# An antibody interface on a DUF2267 domain-containing protein

The surface this antibody covers is mostly helical, with a short loop and several acidic side chains among the helices. It belongs to a DUF2267 domain-containing protein from a Hyphomicrobiales bacterium.

Target sequence: MQDLVISIAAKMGIDEALAEKAVSIVLSLVQSQGDDGLVGQLFEKMPGADALATAGTTAIENGDGGGGLMGKLGGMLGGGAGDIMAAVAQLKSDGLDPSQIKEVGGEVLGFAKEKGGADLVDQITSSIPGLEKFL

Starting antibody Fv: VH: DVKLVESGGGLVKLGGSLKLSCAASGFLFGFYKMSWVRQTPEKRLELVAVINGGGSHTYYPDTVKGRFTISRDNAQNTLYLQMSSLKSEDTALYYCARKSQSSFGYIEYWGQGTTLTVSS VL: DVVMTQTPLSLPVSLGDQASISCRSSQSLLGPNGNSYLHWYLQKPGQSPKLLIYKASNRASGVPDRFSGSGSGTDFTLKISRVEAEDLGVYFCSQSLQTLPTFGGGTKLEIK

Folding the sequences together gives this model.
């Protein structure tokens, strides 16, 4: 996972701490919204993904961009759409614009396809409503 | 502070139905996998349902499949277990449980439980 | 389903004794990355179960270092180096390798 973080930081011209936080938030969405068994298979092939996904959830829970208290209230929008909006709000609060958010998402999913295979990742992402708007 | 508070238990006749609720607080509810675990009168533990954070994927053991339905309302931070066609074997203390975020699938937090008694 | 077998069913001890609880699984709990999908819970009298040990050997937050877990594959052990009154209760092992976890039958740790 560290190589992905370093690559994103270099590609996007952002520091590694921000890149790691952004990766963490994207992985948090995949973990919370995806099929438990399929996500488990994917994360077994991505050592460190579990820890990053957990950190991403914590960042949304404790963040100041509407992801903190508003993230805890994000369930008030109902279902997966509310959770995605909480994650996007946190990424925006951290200083990423919509194109950067899409780029991070694309890089994470591309890395996931490299490690777990395109079929596994496509099954996971197709089951998450609204995710395609941000990838 | 994570809190899980179950409610809705009671006495139900064979073949009856009952819906359990679990009020969750202190964490970003929609991001956590949740489960129901029951403890039989013999003190054995059995997981009876799992649901992912978004609510789109659910899992059941054969002993309850087709009779029990787990669901969640992330807007109200509430987990549900709808039970139907109840059998005497379903008599148990039912716990709401929050699973670890990790793929290792262990339970981090348990509620206090609510009791279902199925009578003939 | 993976069957989890605990021994003993009851373990009477004196305070200060070492205690050892065995858990066996009907198939290996070793995952692809070498991690063990075996966890321990403690249910104190009148309370809900609480996580004690995860991934065979990792203590949960707030668990004293007198608790240790070991083992791999199908054979696992929970040890308590010096039993205290607060350690009394029922210990359960659990596997999470399958989509639906299963539990051992429990071991009651009680005073002689």
């Amino acid at each position: 996972m560290q190589d992905l973080v370093i690559s994103i930081a270099a590609k996007m011209g952002i520091d590694e701490a921000l890149a790691e936080k952004a990766v963490s938030i994207v992985l948090s969405l995949v973990q919370s919204q995806g099929d438990d068994g399929l996500v488990g298979q994917l994360f077994e092939k991505m050592p460190g993904a579990d820890a990053l996904a957990t950190a991403g959830t914590t960042a949304i829970e404790n963040g100041d961009g509407g992801g903190g208290l508003m993230g805890k209230l994000g369930g008030m929008l109902g279902g997966g759409a509310g959770d995605i909006m909480a994650a996007v709000a946190q990424l925006k609060s951290d200083g990423l614009d919509p194109s950067q958010i899409k780029e991070v998402g694309g890089e994470v999913l591309g890395f996931a396809k490299e490690k777990g295979g395109a079929d596994l990742v496509d099954q996971i992402t197709s089951s998450i409503p609204g995710l395609e708007k941000f990838l | 502070d994570v809190k899980l508070v179950e409610s809705g238990g009671g006495l139900v006749k064979l073949g009856g139905s009952l819906k359990l609720s679990c009020a969750a607080s202190g964490f970003l509810f929609g991001f956590y996998k949740m489960s129901w675990v029951r403890q039989t009168p013999e003190k054995r533990l059995e997981l009876v349902a799992v649901i992912n954070g978004g609510g789109s994927h659910t899992y059941y053991p054969d002993t309850v499949k087709g009779r029990f339905t787990i669901s969640r309302d992330n807007a109200q931070n509430t987990l549900y277990l709808q039970m139907s066609s109840l059998k005497s074997e379903d008599t148990a203390l039912y716990y709401c449980a929050r699973k670890s975020q990790s793929s290792f699938g262990y339970i981090e937090y348990w509620g206090q439980g609510t009791t279902l008694t199925v009578s003939s | 389903d993976v069957v989890m077998t605990q021994t003993p069913l009851s373990l009477p001890v004196s305070l200060g004794d070492q205690a050892s609880i065995s858990c066996r699984s009907s198939q290996s709990l070793l995952g692809p990355n070498g991690n063990s999908y075996l966890h321990w819970y403690l249910q104190k009298p009148g309370q809900s179960p609480k996580l004690l040990i995860y991934k065979a050997s990792n203590r949960a937050s707030g668990v004293p270092d007198r608790f240790s877990g070991s083992g791999s594959g199908t054979d696992f052990t929970l040890k308590i180096s010096r039993v205290e009154a607060e350690d009394l209760g029922v210990y359960f092992c659990s596997q999470s390798l399958q989509t639906l976890p299963t539990f051992g039958g429990g071991t009651k740790l009680e005073i002689k």

Every structure and every outcome here is computed rather than measured. Numbering runs sequentially along each chain.

At the start, heavy-chain Leu28 and Phe31 rest against the target around Ile60. Heavy-chain CDR-H2 follows target residues Ser32 to Asp36, CDR-H3 reaches target Gln31 and Asp50, and light-chain CDR-L1 meets target Glu44. Each mutant is built on the running best, initially this design.

## Heavy-chain contacts along the target's short loop

With tryptophan in place of heavy-chain Tyr59, does predicted binding match, exceed or fall short of the running best? It falls short. This CDR-H2 tyrosine hydrogen-bonds to target Asp35 and the backbone of Asp36, whereas the mutant cannot be placed reliably. The larger ring, lacking a hydroxyl, probably cannot reproduce those bonds.

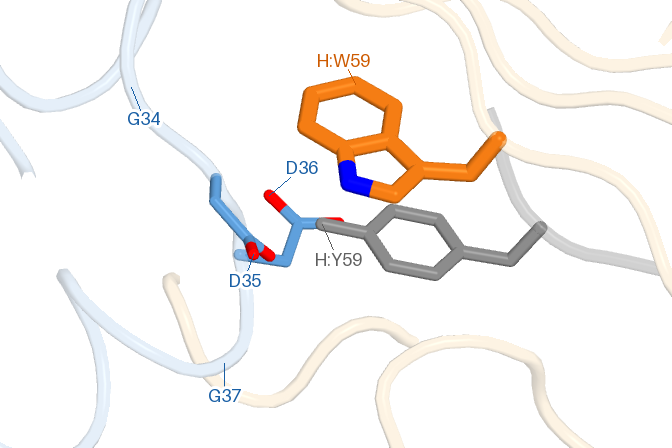
Tryptophan (orange) in place of heavy-chain Tyr59 (gray), with target Gly34 to Gly37 in blue. Here and below, any dashes link polar atoms that lie close in one sampled model; the text follows the consensus of the predictions, so the two can differ.

Do serine in place of heavy-chain Gly30 and leucine in place of light-chain Asn35 leave binding unchanged? No, predicted binding drops sharply. The CDR-H1 glycine only grazes target Ser32, Gln33 and Asp83, and the CDR-L1 asparagine has no consistent contact. The mutant's placement is uncertain, and these sparse contacts do not explain the loss.

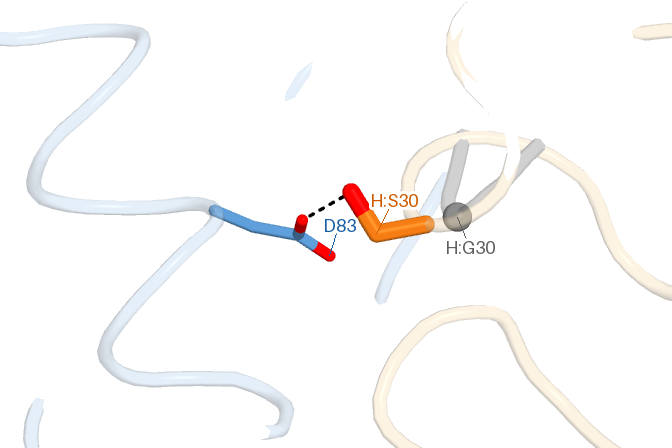
Serine in place of heavy-chain Gly30, with target Asp83.

## CDR-L1 and CDR-H3

Is the mutant with serine in place of light-chain Pro32 a poorer binder? No, it is predicted to be better, and becomes the running best. Proline rests against target Glu44, while serine hydrogen-bonds to it. A hydroxyl likely suits that carboxylate better than a nonpolar ring does.

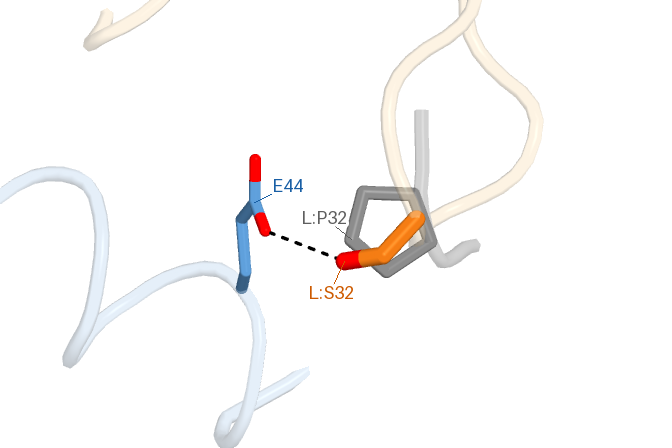
Serine in place of light-chain Pro32, with target Glu44.

Is alanine in place of heavy-chain Ser103 an upgrade or a downgrade? It is a predicted upgrade, and is carried forward. The side-chain hydrogen bond to target Asp50 goes, but the backbone bond stays and alanine settles against target Gly40. Heavy-chain Phe104 gains contact with target Gly40 and Glu44, and a bond to target Gln31 passes from heavy-chain Gln101 to the Ser102 backbone. Closer packing of CDR-H3 seems to outweigh the lost hydroxyl.

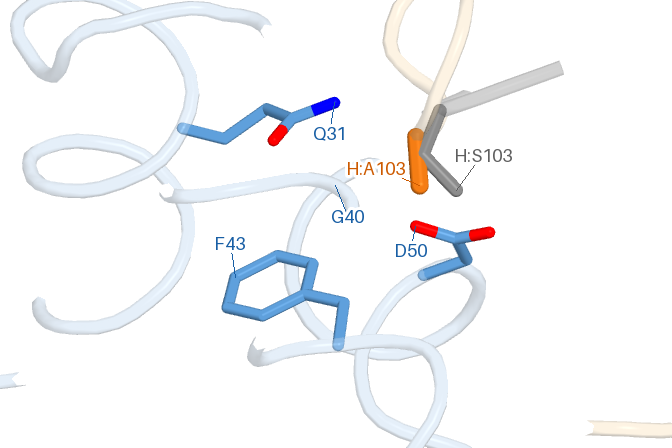
Alanine in place of heavy-chain Ser103, with target Gln31, Gly40, Phe43 and Asp50.

## Around CDR-H1 and CDR-H2

Does binding get worse or better with glycine in place of heavy-chain Lys33 and alanine in place of heavy-chain Gly53? Far worse, by prediction. The lysine forms a salt bridge with target Asp36, and the original glycine bonds backbone to backbone with target Ser32. No dependable arrangement emerges for the mutant. Lost charge, crowding by the new methyl group, or both could be responsible.

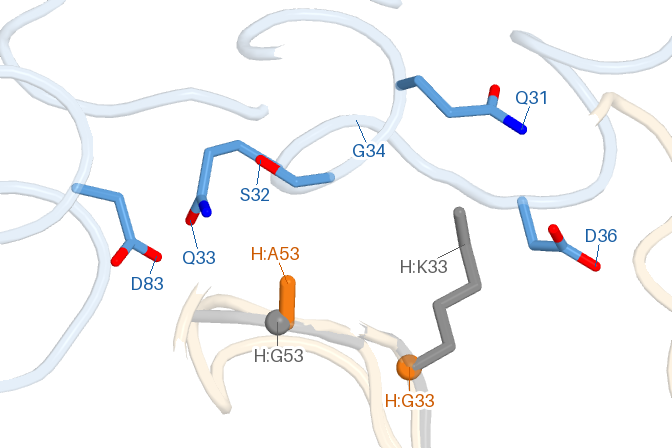
Glycine and alanine in place of heavy-chain Lys33 and Gly53, overlaid on the earlier pose with target Ser32 and Asp36.

Does serine in place of heavy-chain Gly54 give the target a stronger partner? No, a weaker one is predicted. Glycine's backbone bond to target Gln33 gives way to a side-chain bond and contact with target Gly79. Meanwhile heavy-chain Phe31 loses target Ser28, and heavy-chain Ala103 loses target Gly40, suggesting that the added bulk shifts the antibody.

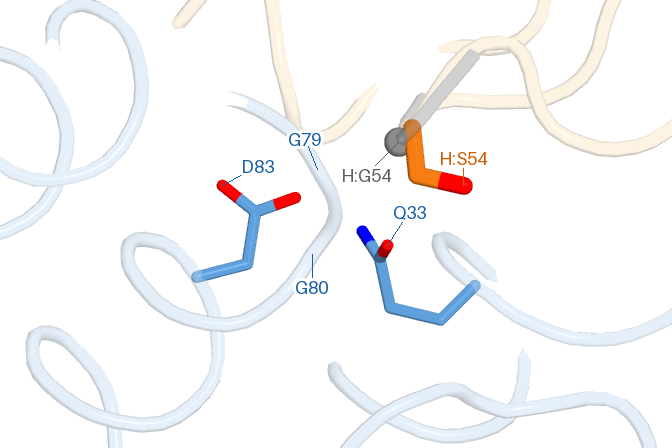
Serine in place of heavy-chain Gly54, with target Gln33, Gly79, Gly80 and Asp83.

Does histidine in place of heavy-chain Tyr32 retain, exceed or fall short of the running best's binding? It roughly retains it in the prediction, so tyrosine stays. Tyrosine lies against target Thr57 and hydrogen-bonds to Glu61, while histidine only brushes Thr57. New contacts from heavy-chain Gln101 to target Gln31 and Thr57 may compensate.

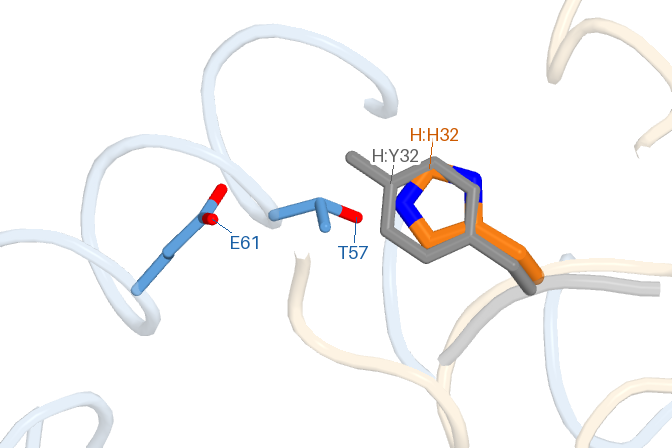
Histidine in place of heavy-chain Tyr32, with target Thr57 and Glu61.

Does alanine in place of heavy-chain Gly54 leave binding unchanged? No, modelled binding goes down. Alanine loses the backbone bond to target Gln33 and merely skims Gln33, Gly79 and Gly80. Heavy-chain Ala103 again parts from target Gly40. Even a small side chain seems to disturb this turn, perhaps because it needs glycine's backbone freedom.

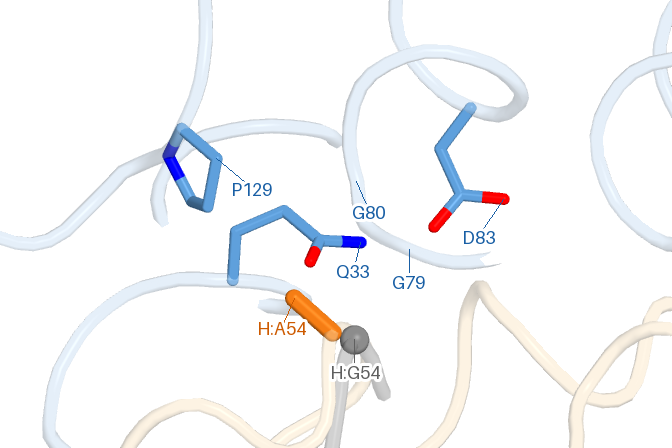
Alanine in place of heavy-chain Gly54, with target Gln33, Gly79 and Gly80.

Is the mutant with isoleucine in place of heavy-chain Lys33 and phenylalanine in place of heavy-chain Tyr59 a poorer binder? Yes, it is predicted to be far poorer, with no trustworthy position on the target. The edits remove the charge that pairs with target Asp36 and the hydroxyl that bonds to Asp35. Either loss could matter, and their shares cannot be separated.

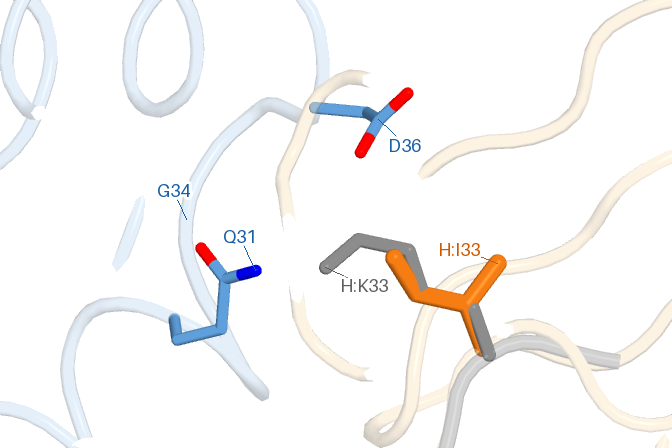
Isoleucine in place of heavy-chain Lys33, overlaid on the earlier pose with target Gln31, Gly34 and Asp36.

Is lysine in place of heavy-chain Tyr59 an upgrade or a downgrade? It is a large predicted downgrade. The hydrogen bond to target Asp35 disappears and lysine finds no lasting partner. Other heavy-chain contacts with target Ser28, Gln31 and Gly40 also go. A flexible positive side chain apparently cannot replace a hydroxyl held on a rigid ring, even beside aspartates.

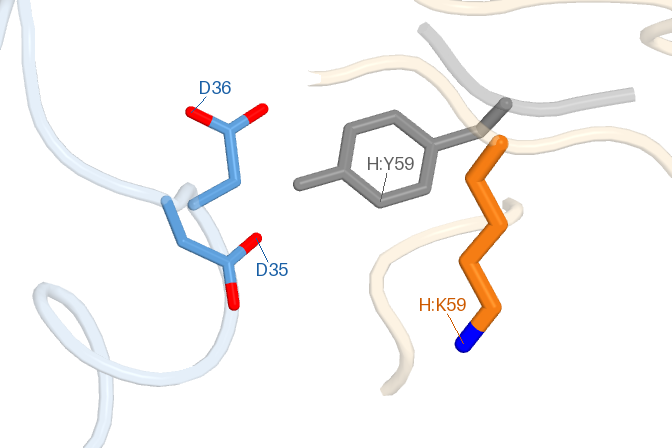
Lysine in place of heavy-chain Tyr59, with target Asp35 and Asp36.

Does binding get worse or better with arginine in place of heavy-chain Lys33 and isoleucine in place of light-chain Pro101? It is expected to get better, and both edits join the running best. Arginine keeps the salt bridge to target Asp36 while its packing moves from Asp36 to Gln31. Heavy-chain Gly54 gains backbone bonds to target Ser32 and Gly80, and heavy-chain Leu28 reaches target Thr57. Neither proline nor isoleucine, in CDR-L3, steadily touches the target, but an indirect effect is possible, so the credit belongs to the pair.

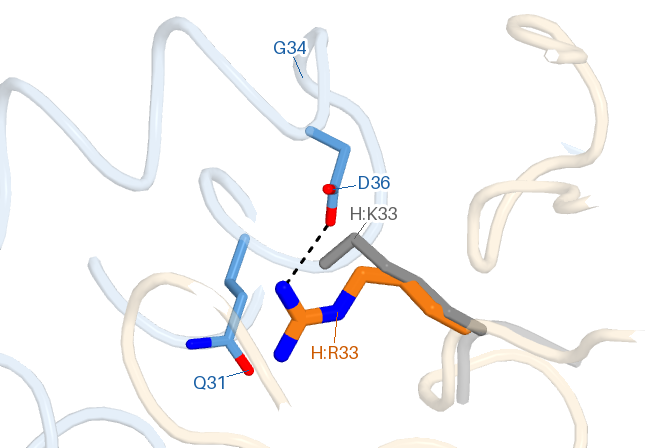
Arginine in place of heavy-chain Lys33, with target Gln31, Gly34 and Asp36.

Does arginine in place of heavy-chain Tyr32 give the target a stronger partner? Yes, a stronger one is predicted, and the edit is kept. Tyrosine leans on target Thr57, which arginine hardly reaches, so local contacts do not explain the gain. Elsewhere, heavy-chain Asn52, His57 and Phe104 gain contacts, while others lapse, including a salt bridge from heavy-chain Lys99 to target Asp36. Positive charge may suit the acidic surface at longer range.

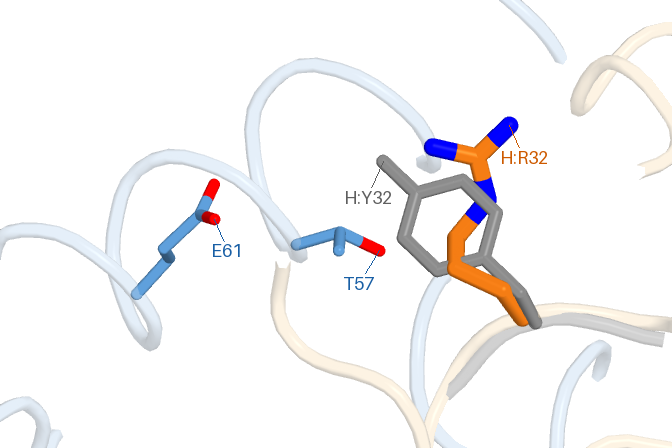
Arginine in place of heavy-chain Tyr32, with target Thr57 and Glu61.

## The tip and flank of CDR-H2

With alanine in place of heavy-chain Asn52 and aspartate in place of heavy-chain Gly54, does predicted binding match, exceed or fall short of the running best? It falls far short. Asparagine hydrogen-bonds to the backbone of target Ser32, Gln33 and Gly34, whereas alanine just grazes Ser32. Aspartate presses against target Gln33, Gly79 and Gly80 but lacks glycine's backbone bond to Ser32. Together the edits probably undo the grip on the target's backbone.

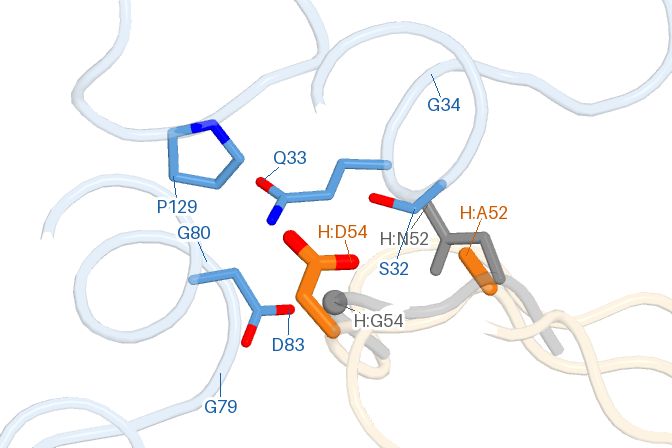
Alanine and aspartate in place of heavy-chain Asn52 and Gly54, with target Ser32 to Gly34, Gly79 and Gly80.

Does asparagine in place of heavy-chain His57 leave binding unchanged? Yes, computed binding is about the same, and histidine stays. Histidine touches target Gly34, Asp35 and Ser127 and bonds to the Ser127 backbone, while asparagine keeps only the Asp35 contact. The return of the salt bridge between heavy-chain Lys99 and target Asp36 may offset this.

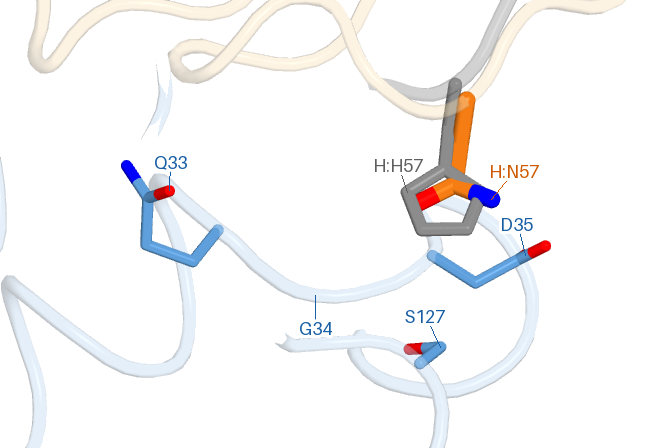
Asparagine in place of heavy-chain His57, with target Gly34, Asp35 and Ser127.

Is the mutant with glutamine in place of heavy-chain His57 a poorer binder? No, it is predicted to be about equivalent, and the running best stands. Histidine's contacts dwindle to a light touch on target Asp35 and Ser127. Heavy-chain Lys99 again pairs with target Asp36, suggesting similar compensation.

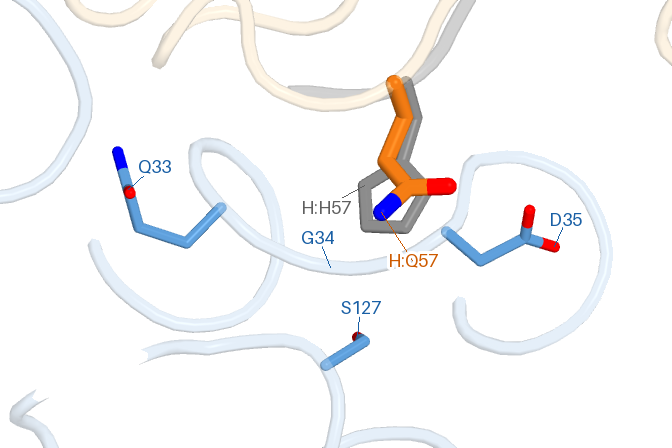
Glutamine in place of heavy-chain His57, with target Gly34, Asp35 and Ser127.

Is serine in place of heavy-chain His57 an upgrade or a downgrade? Neither: it is a predicted sideways move and is not kept. Serine gives up target Gly34 and Ser127 but hydrogen-bonds to Asp35 and the Asp36 backbone, apparently an even trade.

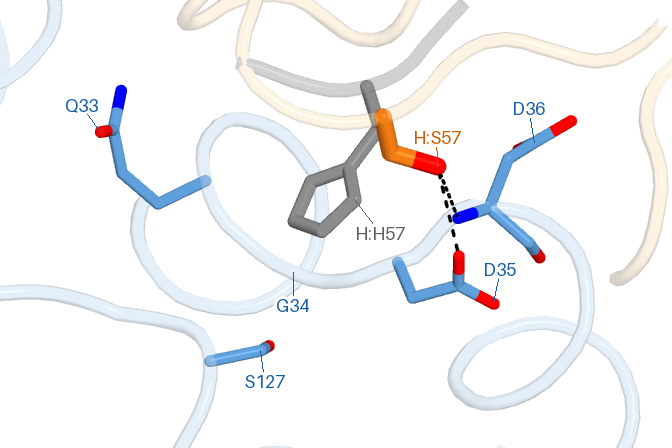
Serine in place of heavy-chain His57, with target Asp35, Asp36 and Ser127.

## The whole interface

The overall best carries heavy-chain Arg32, Arg33 and Ala103 with light-chain Ser32 and Ile101. It is predicted to bind far better than the start, with a confidently modelled interface.

Final sequence: VH: DVKLVESGGGLVKLGGSLKLSCAASGFLFGFRRMSWVRQTPEKRLELVAVINGGGSHTYYPDTVKGRFTISRDNAQNTLYLQMSSLKSEDTALYYCARKSQSAFGYIEYWGQGTTLTVSS VL: DVVMTQTPLSLPVSLGDQASISCRSSQSLLGSNGNSYLHWYLQKPGQSPKLLIYKASNRASGVPDRFSGSGSGTDFTLKISRVEAEDLGVYFCSQSLQTLITFGGGTKLEIK

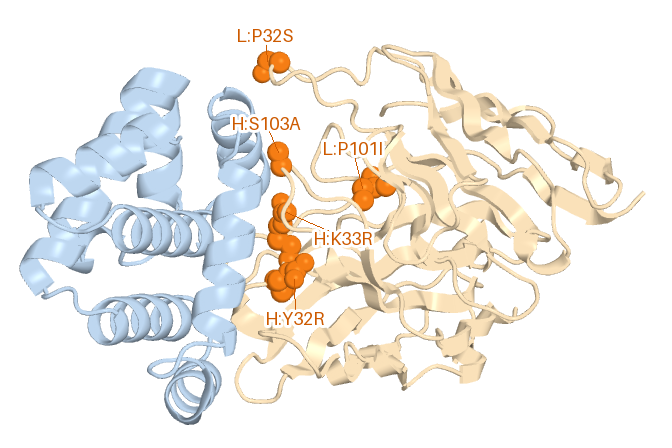
The final complex, with the target pale blue, the antibody pale orange and side chains that differ from the start as orange spheres.

The predictions favor well-placed polar partners for target Asp35 and Asp36: tyrosine at heavy-chain 59 and a positive side chain at heavy-chain 33, arginine in the best design. They also favor keeping heavy-chain Asn52, Gly53 and Gly54 against the backbone of target Ser32 to Gly34.

Heavy-chain Leu28, Phe31 and Phe104, none of them edited, supply hydrophobic packing, while heavy-chain Gln101 bonds to target Gln31 and Thr57. Alanine is preferred to serine at heavy-chain 103, arginine to tyrosine at heavy-chain 32, and serine to proline at light-chain 32, near target Glu44. Heavy-chain 57 accepts several polar side chains.

The predictions disfavor tryptophan or lysine at heavy-chain 59 and even small side chains at heavy-chain 54. Removing the charge at heavy-chain 33 or replacing heavy-chain Gly30, Asn52, Gly53 or light-chain Asn35 also looks risky, though that evidence comes only from paired edits.